# Redesigning a minibinder for a Bacteroides thioredoxin family protein, one step at a time

The target is a thioredoxin family protein from Bacteroides, possibly one domain of it: MKKVFIQLLFAILPLWIAAQEKGVENNYSQKKDTVYDEGKGVLFLDISYEQALKKAKAENKRIFVDCYASWCAPCKKMLDTTFKDTRIGNFMNYQFVTIKVNMEKAGDGKMLKNKFGVKVYPTYLLINPDGTLYNKFVGGAYVTAFANKLKNALLGEEDEYTKKERMQKGN

The starting design is a 72-residue minibinder: QEKSWEEEMREAKREKREAKEAREREKRGGKKVETTSDRFQKFLQPLARYADLSRSGKLTGKLKAEILALLQ

Computed backbone of the complex, before any changes:
């Protein structure tokens, strides 16, 4: 309580920064009231990975890749629940070019699986416009837990599954 | 630490009801009350700013520390 109150006071100090940011137009903040109750959720574009790279570069966005397999029940559950949440959708549609890729199919699936070492489903990749991996994280979660996983990934924190896998391989 | 899907889905149902009730109060002229959904959206705003600045290479120094404090 007191810690949060103090943080609010320091946040007020950069109000002129917030005013400058308002001039740059933060679309996420401006869309808050229009879609918070029942929206369409995350927009999964029906485009190839190559097309996603071109779009990400043009829009200065990262790519969010939903790495799935057709037999993956948690993958389907994410599409039916968490990815339909309006707040998640508004945030992700603003932040990412979003695609979903079946990792068991030839083409983008096999290529991305091998390139980024996708071994479990669902795995979520955050890819820079230049095609380098920014971060990845594993496992579905409902809205609040997923938002926290996504926050940690955007902050550059290594996912626990990825960390455990790397330590087991001696890398 | 991690909530089950079922537990979080029950919480999400409560959040939706809370948000609808808050909207109805506001329409009747009542004071706007901060909901669980409102608090969640306040979390997403600084996260969006962090991500934007990170992509543009402008996330440095005191600004980074201030945004990280809002995300705790």
């Amino acid at each position: 309580m007191k810690k949060v109150f103090i943080q609010l006071l320091f946040a007020i100090l950069p109000l002129w920064i917030a005013a400058q940011e308002k001039g740059v137009e933060n679309n996420y903040s401006q869309k808050k009231d229009t879609v918070y109750d029942e929206g369409k959720g995350v927009l999964f574009l029906d485009i190839s990975y190559e097309q996603a790279l071109k779009k990400a570069k043009a829009e200065n966005k990262r790519i969010f890749v939903d790495c799935y397999a057709s037999w993956c029940a948690p993958c389907k559950k994410m599409l039916d629940t968490t990815f339909k949440d309006t707040r998640i959708g508004n945030f992700m549609n603003y932040q990412f070019v979003t695609i979903k890729v079946n990792m068991e199919k030839a083409g983008d699936g096999k290529m991305l699986k091998n390139k980024f070492g996708v071994k479990v489903y669902p795995t979520y990749l955050l890819i820079n416009p230049d095609g380098t991996l920014y971060n990845k994280f594993v496992g579905g979660a409902y809205v609040t837990a997923f938002a926290n996983k996504l926050k940690n990934a955007l902050l550059g924190e290594e996912d626990e599954y990825t960390k455990k896998e790397r330590m087991q391989k001696g890398n | 630490q991690e909530k089950s899907w079922e537990e979080e889905m029950r919480e999400a149902k409560r959040e939706k009801r809370e948000a609808k009730e808050a909207r109805e109060r506001e329409k009747r002229g009542g004071k706007k009350v901060e909901t669980t959904s409102d608090r969640f959206q306040k979390f997403l705003q600084p996260l969006a700013r962090y991500a934007d600045l990170s992509r543009s290479g402008k996330l440095t120094g005191k600004l980074k520390a201030e945004i990280l404090a809002l995300l705790q």

Every structure and every binding outcome below is a computer prediction, not a laboratory measurement.

## Step 1: L44I/R49L

Both replacements sit on the binder's helix 2. L44 rests against the target's R87 and F91, while R49 has no steady partner. Is L44I/R49L a gain-of-affinity substitution?

Prediction: No, it reduces affinity, and by a large margin. The baseline stays as it was. The model no longer places the binder reliably, so there are no new contacts to explain the drop, and the two replacements can't be separated.

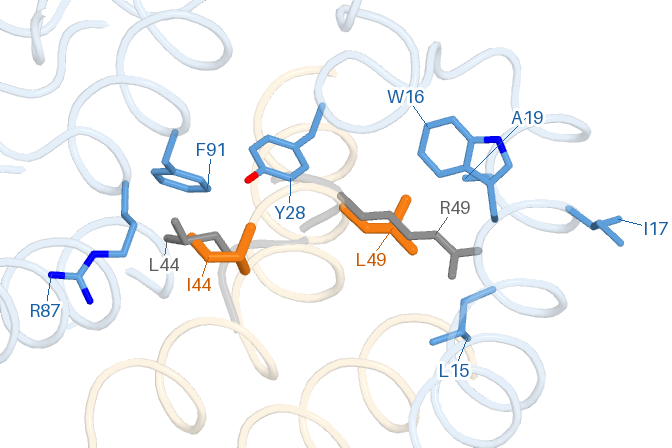
L44I/R49L, with the old side chains in gray, the new ones in orange and target residues, including R87 and F91, in blue. Here and below, any dashes link polar atoms that lie close in one sampled model; the text goes by what most predictions agree on, which may be fewer bonds.

## Step 2: W5F/R23K

W5, on the binder's helix 1, covers the target's K77, M78, G140, A141 and Y142. R23, further along that helix, touches nothing steadily. How is the thermodynamic favourability of binding affected by W5F/R23K?

Prediction: It goes down, so the baseline is kept. F5 stays aromatic and holds every old contact except Y142. That lost contact may contribute, but such a similar set of neighbors doesn't settle the matter.

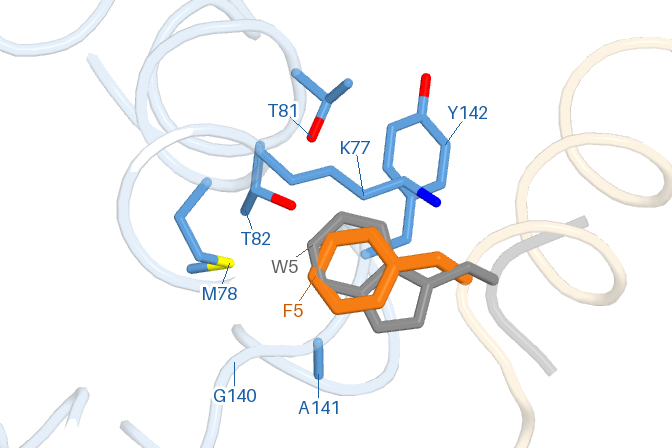
W5F beside the target's K77, M78, A141 and Y142.

## Step 3: W5F/M9E

W5F returns with a new partner. M9, one helical turn further along helix 1, lies against the target's Y142. Is the W5F/M9E variant a poorer binder of the target than the baseline?

Prediction: Yes, a poorer binder, and the baseline doesn't change. F5 now keeps all of tryptophan's contacts, and E9 still meets Y142 while adding a salt bridge to the target's K77. One possible reason is that a charged side chain pays a cost for sitting where a greasy one was.

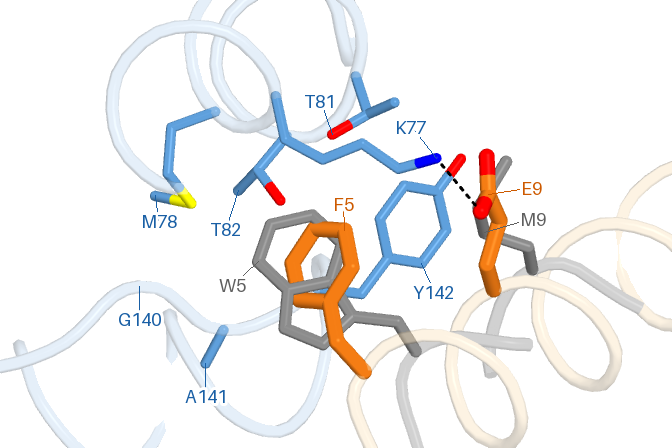
W5F/M9E beside the target's K77, M78, A141 and Y142.

## Step 4: W5L/P46A/S54Q

W5 has the contacts described above. P46, on helix 2, has no steady partner, and S54, near the end of that helix, hydrogen-bonds to the target's R62. Claim: the W5L/P46A/S54Q variant and the baseline bind the target about equally. True or false?

Prediction: False; the variant binds better. All three replacements carry forward into a new baseline. The binder shifts on the target, and L5 keeps only Y142. Q54 still bonds to R62 and adds Y134 and the backbone of L154. Glutamine's longer amide side chain probably helps, though no variant isolates it from its two companions.

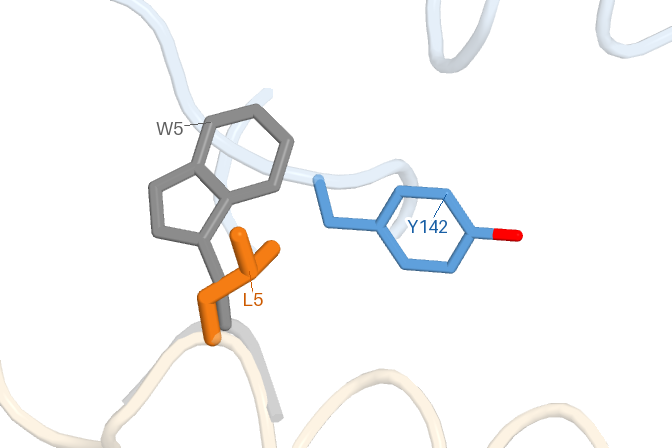
W5L beside the target's Y142, with the old binder laid onto the new pose.

## Step 5: E2D/Q41M/R49T

E2, in the loop before helix 1, and R49 have no steady contacts. Q41, on helix 2, lies against the target's R87. How does the E2D/Q41M/R49T variant stack up against the baseline on binding?

Prediction: Roughly level, so the baseline remains. M41 still covers R87, though elsewhere the binder's K16 lets go of the target's Y36. With two of the three positions touching nothing steadily before or after, there was probably little to gain or lose.

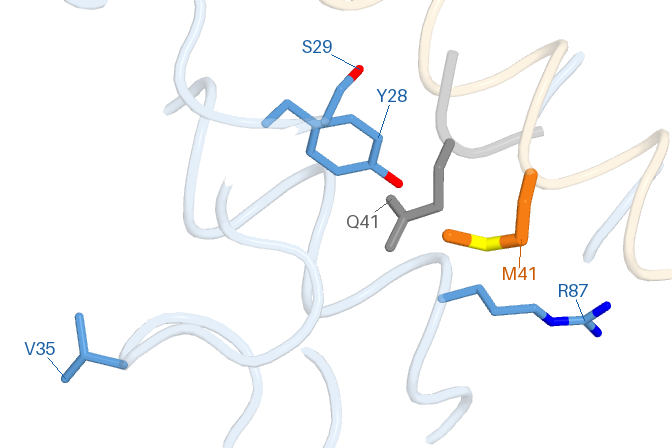
Q41M beside the target's Y28 and R87.

## Step 6: E2R/E8D/R23W

E2 is free of the target, and R23 only grazes D33, V35 and Y36. E8, on helix 1, lies against the target's Y142 and hydrogen-bonds to its backbone. What's the effect of E2R/E8D/R23W on binding to the target?

Prediction: Neutral; the baseline stands. D8, one carbon shorter, still meets Y142 but loses the hydrogen bond. Neither R2 nor W23 finds a steady partner, and K16 and Q45 lose their contacts with Y36 and Y28. The contacts alone would suggest a loss, so they don't explain this result.

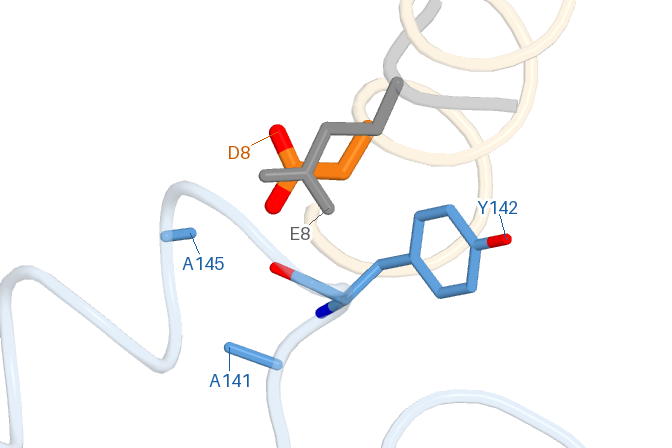
E8D beside the target's A141, Y142 and A145.

## Step 7: M9I/F40Y/L70M

M9 touches the target's Y142. F40, at the start of helix 2, packs among R87, V143, T144 and A147, while L70 on helix 3 has no steady contact. Is M9I/F40Y/L70M a gain-of-affinity substitution?

Prediction: No, it reduces affinity, and the baseline is retained. I9 reaches T81 as well as Y142, but Y40 keeps only T144. The backbone hydrogen bond from the binder's A48 to the target's Q95 also disappears. Tyrosine's added hydroxyl may suit this largely greasy pocket poorly, though three replacements share the result.

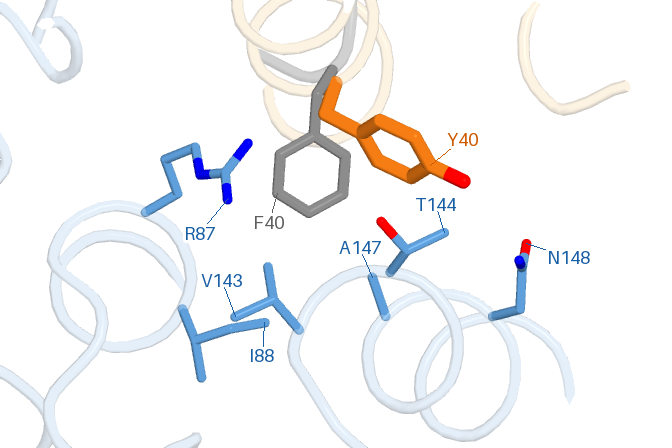
F40Y beside the target's R87, V143, T144 and A147.

## Step 8: K58L/L63R

K58 lies in the loop after helix 2 and L63 on helix 3. Neither has a steady target contact. How is the thermodynamic favourability of binding affected by K58L/L63R?

Prediction: It is unaffected, and the baseline holds. L58 makes only marginal contact with the target's I17 and E21, while R63 forms a salt bridge with E21. K16 loses Y36 again. The opposite charges do pair up, but a salt bridge at the edge of an interface often adds little.

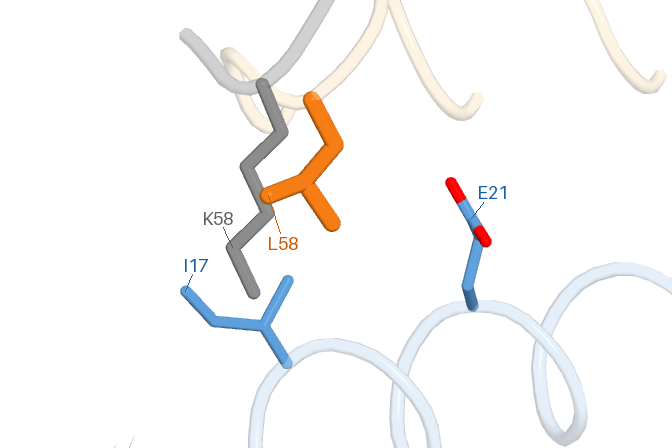
K58L beside the target's I17 and E21.

## Step 9: K3L/K16E/L71Y

K3, in the first loop, touches nothing steadily. K16, on helix 1, lies against the target's Y36, and L71, on helix 3, against K151. Is the K3L/K16E/L71Y variant a poorer binder of the target than the baseline?

Prediction: Yes, a poorer binder; the baseline is unchanged. Y71 keeps K151, E16 has no steady partner, and the binder's E6 gains a salt bridge with K77. Losing K16's touch on Y36 is a weak explanation, since steps 5, 6 and 8 lose it without penalty. The loss of A48's backbone hydrogen bond to Q95, also seen in step 7, is a likelier contributor.

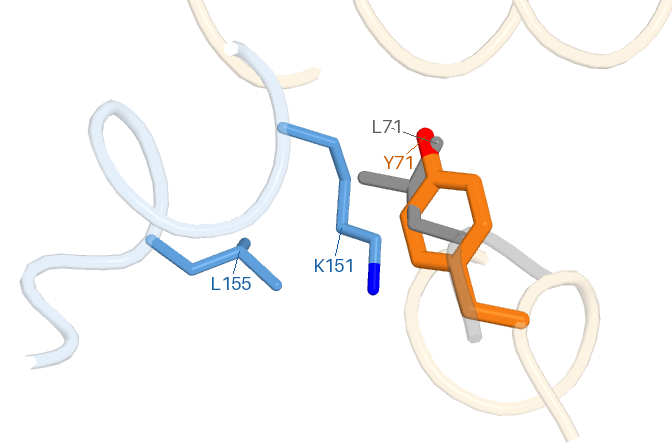
L71Y beside the target's K151 and L155, with the old binder laid onto the new pose.

## Step 10: K13E/L63R

K13, on helix 1, and L63, on helix 3, both lack steady target contacts. Claim: the K13E/L63R variant and the baseline bind the target about equally. True or false?

Prediction: True, about equally, so the baseline stays in place. The binder shifts, yet neither new side chain finds a steady partner, and R63 doesn't repeat its salt bridge with E21. Even a reversed charge probably matters little this far from the contact surface.

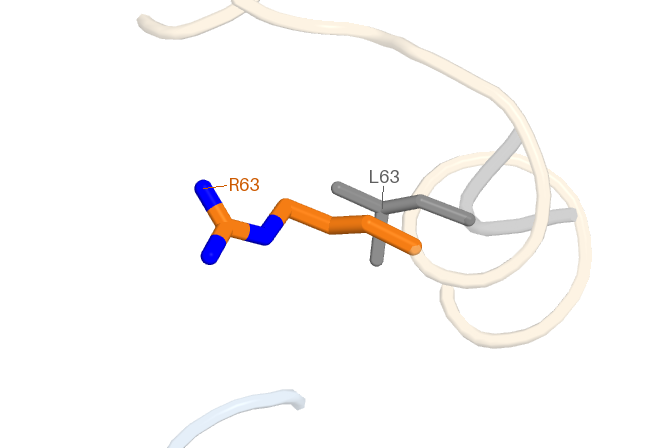
L63R, with no target residue close enough to be drawn.

## Step 11: R14P/E15I

R14 and E15 are neighbors on helix 1. R14 has no steady contact, and E15 only brushes the target's Y36 and R87. How does the R14P/E15I variant stack up against the baseline on binding?

Prediction: Ahead of it. Both replacements join the baseline. Neither P14 nor I15 touches the target steadily. Instead the binder shifts: L5 trades Y142 for M78, and K16 hydrogen-bonds to Y142. The contacts don't fully explain the gain, which is surprising because proline usually disrupts a helix.

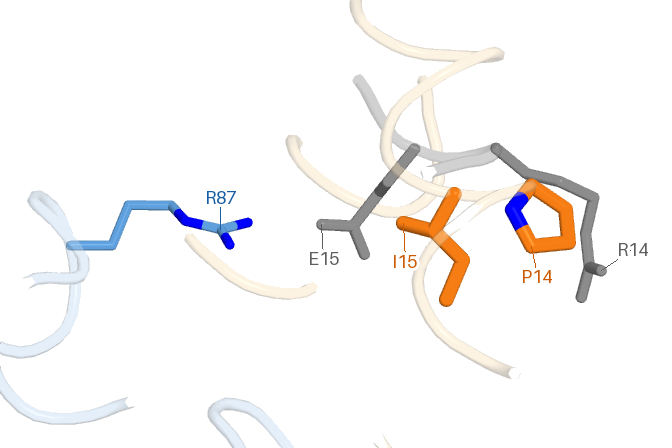
R14P/E15I beside the target's R87.

## Step 12: L44F/Y50E/A51L

All three lie on helix 2. L44 now packs among the target's Y28, R87 and F91, Y50 against L155, and A51 only grazes Q95. What's the effect of L44F/Y50E/A51L on binding to the target?

Prediction: Negative, and strongly so; the baseline survives. F44 and L51 actually touch more of the target, while E50 barely meets L155. But A48 and D52 both lose their hydrogen bonds to Q95. The bulkier side chains may crowd this helix out of its favored position.

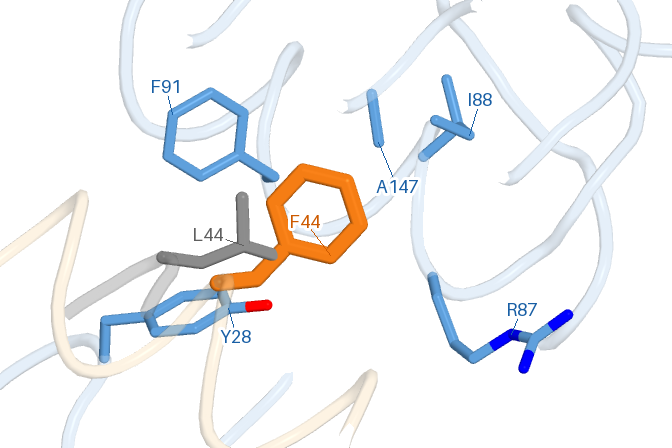
L44F beside the target's Y28, R87, I88, F91 and A147.

## Step 13: F43L/A51W/Q54N

On helix 2, F43 packs against the target's A147 and K151, and A51 grazes Q95. Q54 hydrogen-bonds to R62, Y134 and the backbone of L154. Is F43L/A51W/Q54N a gain-of-affinity substitution?

Prediction: No, it reduces affinity, again by a large margin, and the baseline remains. L43 has only marginal contact with N148, W51 meets L154, and N54 holds nothing steadily. The hydrogen bonds from A48 and D52 to Q95 go too. Asparagine is one carbon shorter than glutamine, which may cost it those partners, but the three effects can't be untangled.

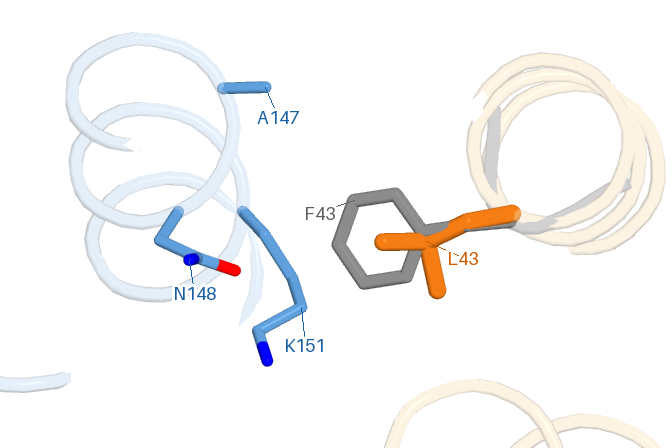
F43L beside the target's A147, N148 and K151.

## Step 14: E8L/R55Q/K58L

E8 packs against the target's A141 and Y142 and hydrogen-bonds to the backbone of Y142. R55, at the end of helix 2, hydrogen-bonds to Q95 and the backbone of N60. K58 is unattached. How is the thermodynamic favourability of binding affected by E8L/R55Q/K58L?

Prediction: It goes down, leaving the baseline as it was. L8 adds A145 to its packing, but Q55 only lies against R62, and L58 finds nothing steady. Greasy contact probably doesn't repay the lost hydrogen bonds.

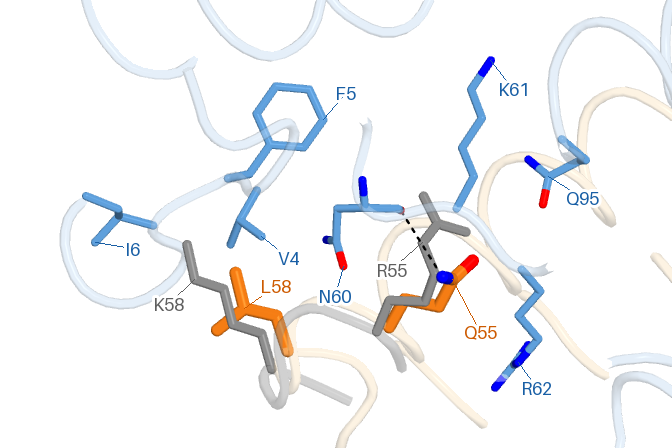
R55Q/K58L beside the target's N60, K61, R62 and Q95.

## Step 15: K42E/L63R

K42, on helix 2, and L63, on helix 3, have no steady target contacts. Is the K42E/L63R variant a poorer binder of the target than the baseline?

Prediction: No, an equivalent binder; the baseline is kept. The binder shifts, but E42 and R63 remain without steady partners, which probably explains the small effect.

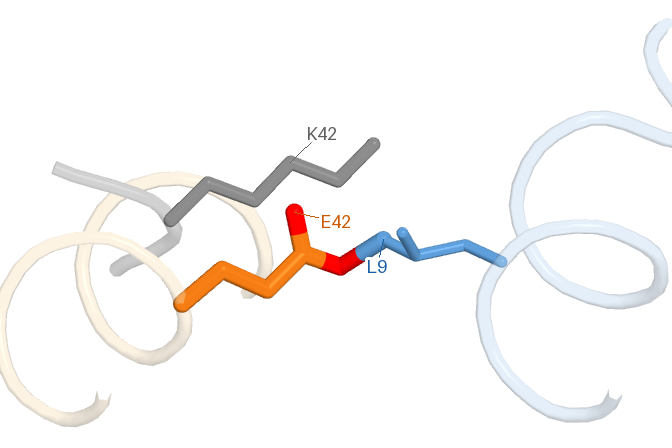
K42E beside the target's L9.

## Step 16: K58L/L63R

This pair from step 8 is now tried on the newer baseline, where both positions are again unattached. Claim: the K58L/L63R variant and the baseline bind the target about equally. True or false?

Prediction: True, about equally, and the baseline stands. Neither new side chain gains a steady contact, not even R63's earlier salt bridge, so there is little to shift the balance.

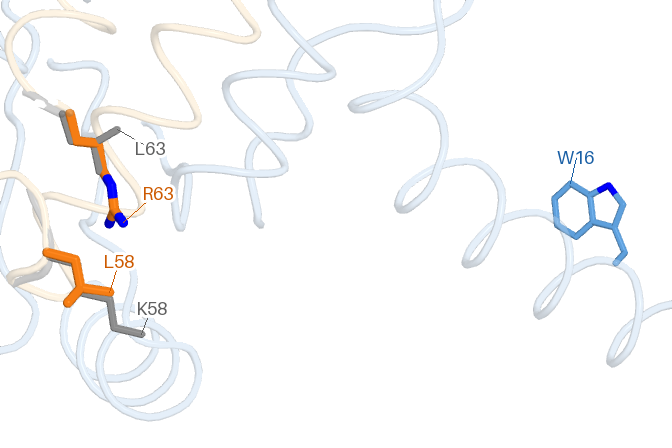
K58L/L63R beside the target's W16.

## The overall best

The best design is the one from step 11, carrying W5L, P46A, S54Q, R14P and E15I. It is predicted to bind far better than the starting design: QEKSLEEEMREAKPIKREAKEAREREKRGGKKVETTSDRFQKFLQALARYADLQRSGKLTGKLKAEILALLQ

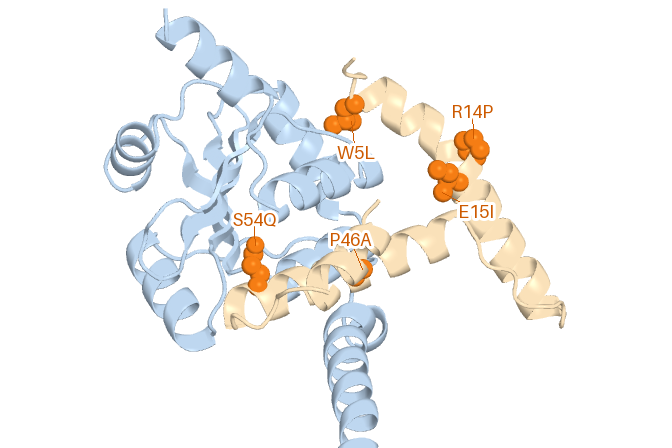
The whole final complex, with the target in pale blue, the binder in pale orange and the side chains that differ from the start as orange spheres.

## What this target wants from a binder

The predictions favor a helix 2 with a greasy face: F40, F43, L44 and L47 against the target's R87, F91, V143, A147, K151 and L154. Leucine looks best at 44, since isoleucine and phenylalanine both appear in much weaker variants. Small residues seem to suit 48 and 51; leucine and tryptophan at 51 also come with large losses, though never alone.

The end of that helix favors polar side chains with reach: D52 for Y94 and Q95, Q54 for R62 and Y134, and R55 for Q95 and the backbone of N60. Every variant that loses A48's backbone hydrogen bond to Q95 is predicted to be weaker, so edits that disturb this helix are best avoided.

On helix 1, the predictions favor greasy residues at 5 and 9 near M78 and Y142. Leucine at 5 arrives with a gain, while phenylalanine there appears only in weaker variants. E8 tolerates aspartate, but leucine there comes with a loss. Positions 13, 42, 58 and 63 look permissive, making them better places to tune other properties than to seek affinity.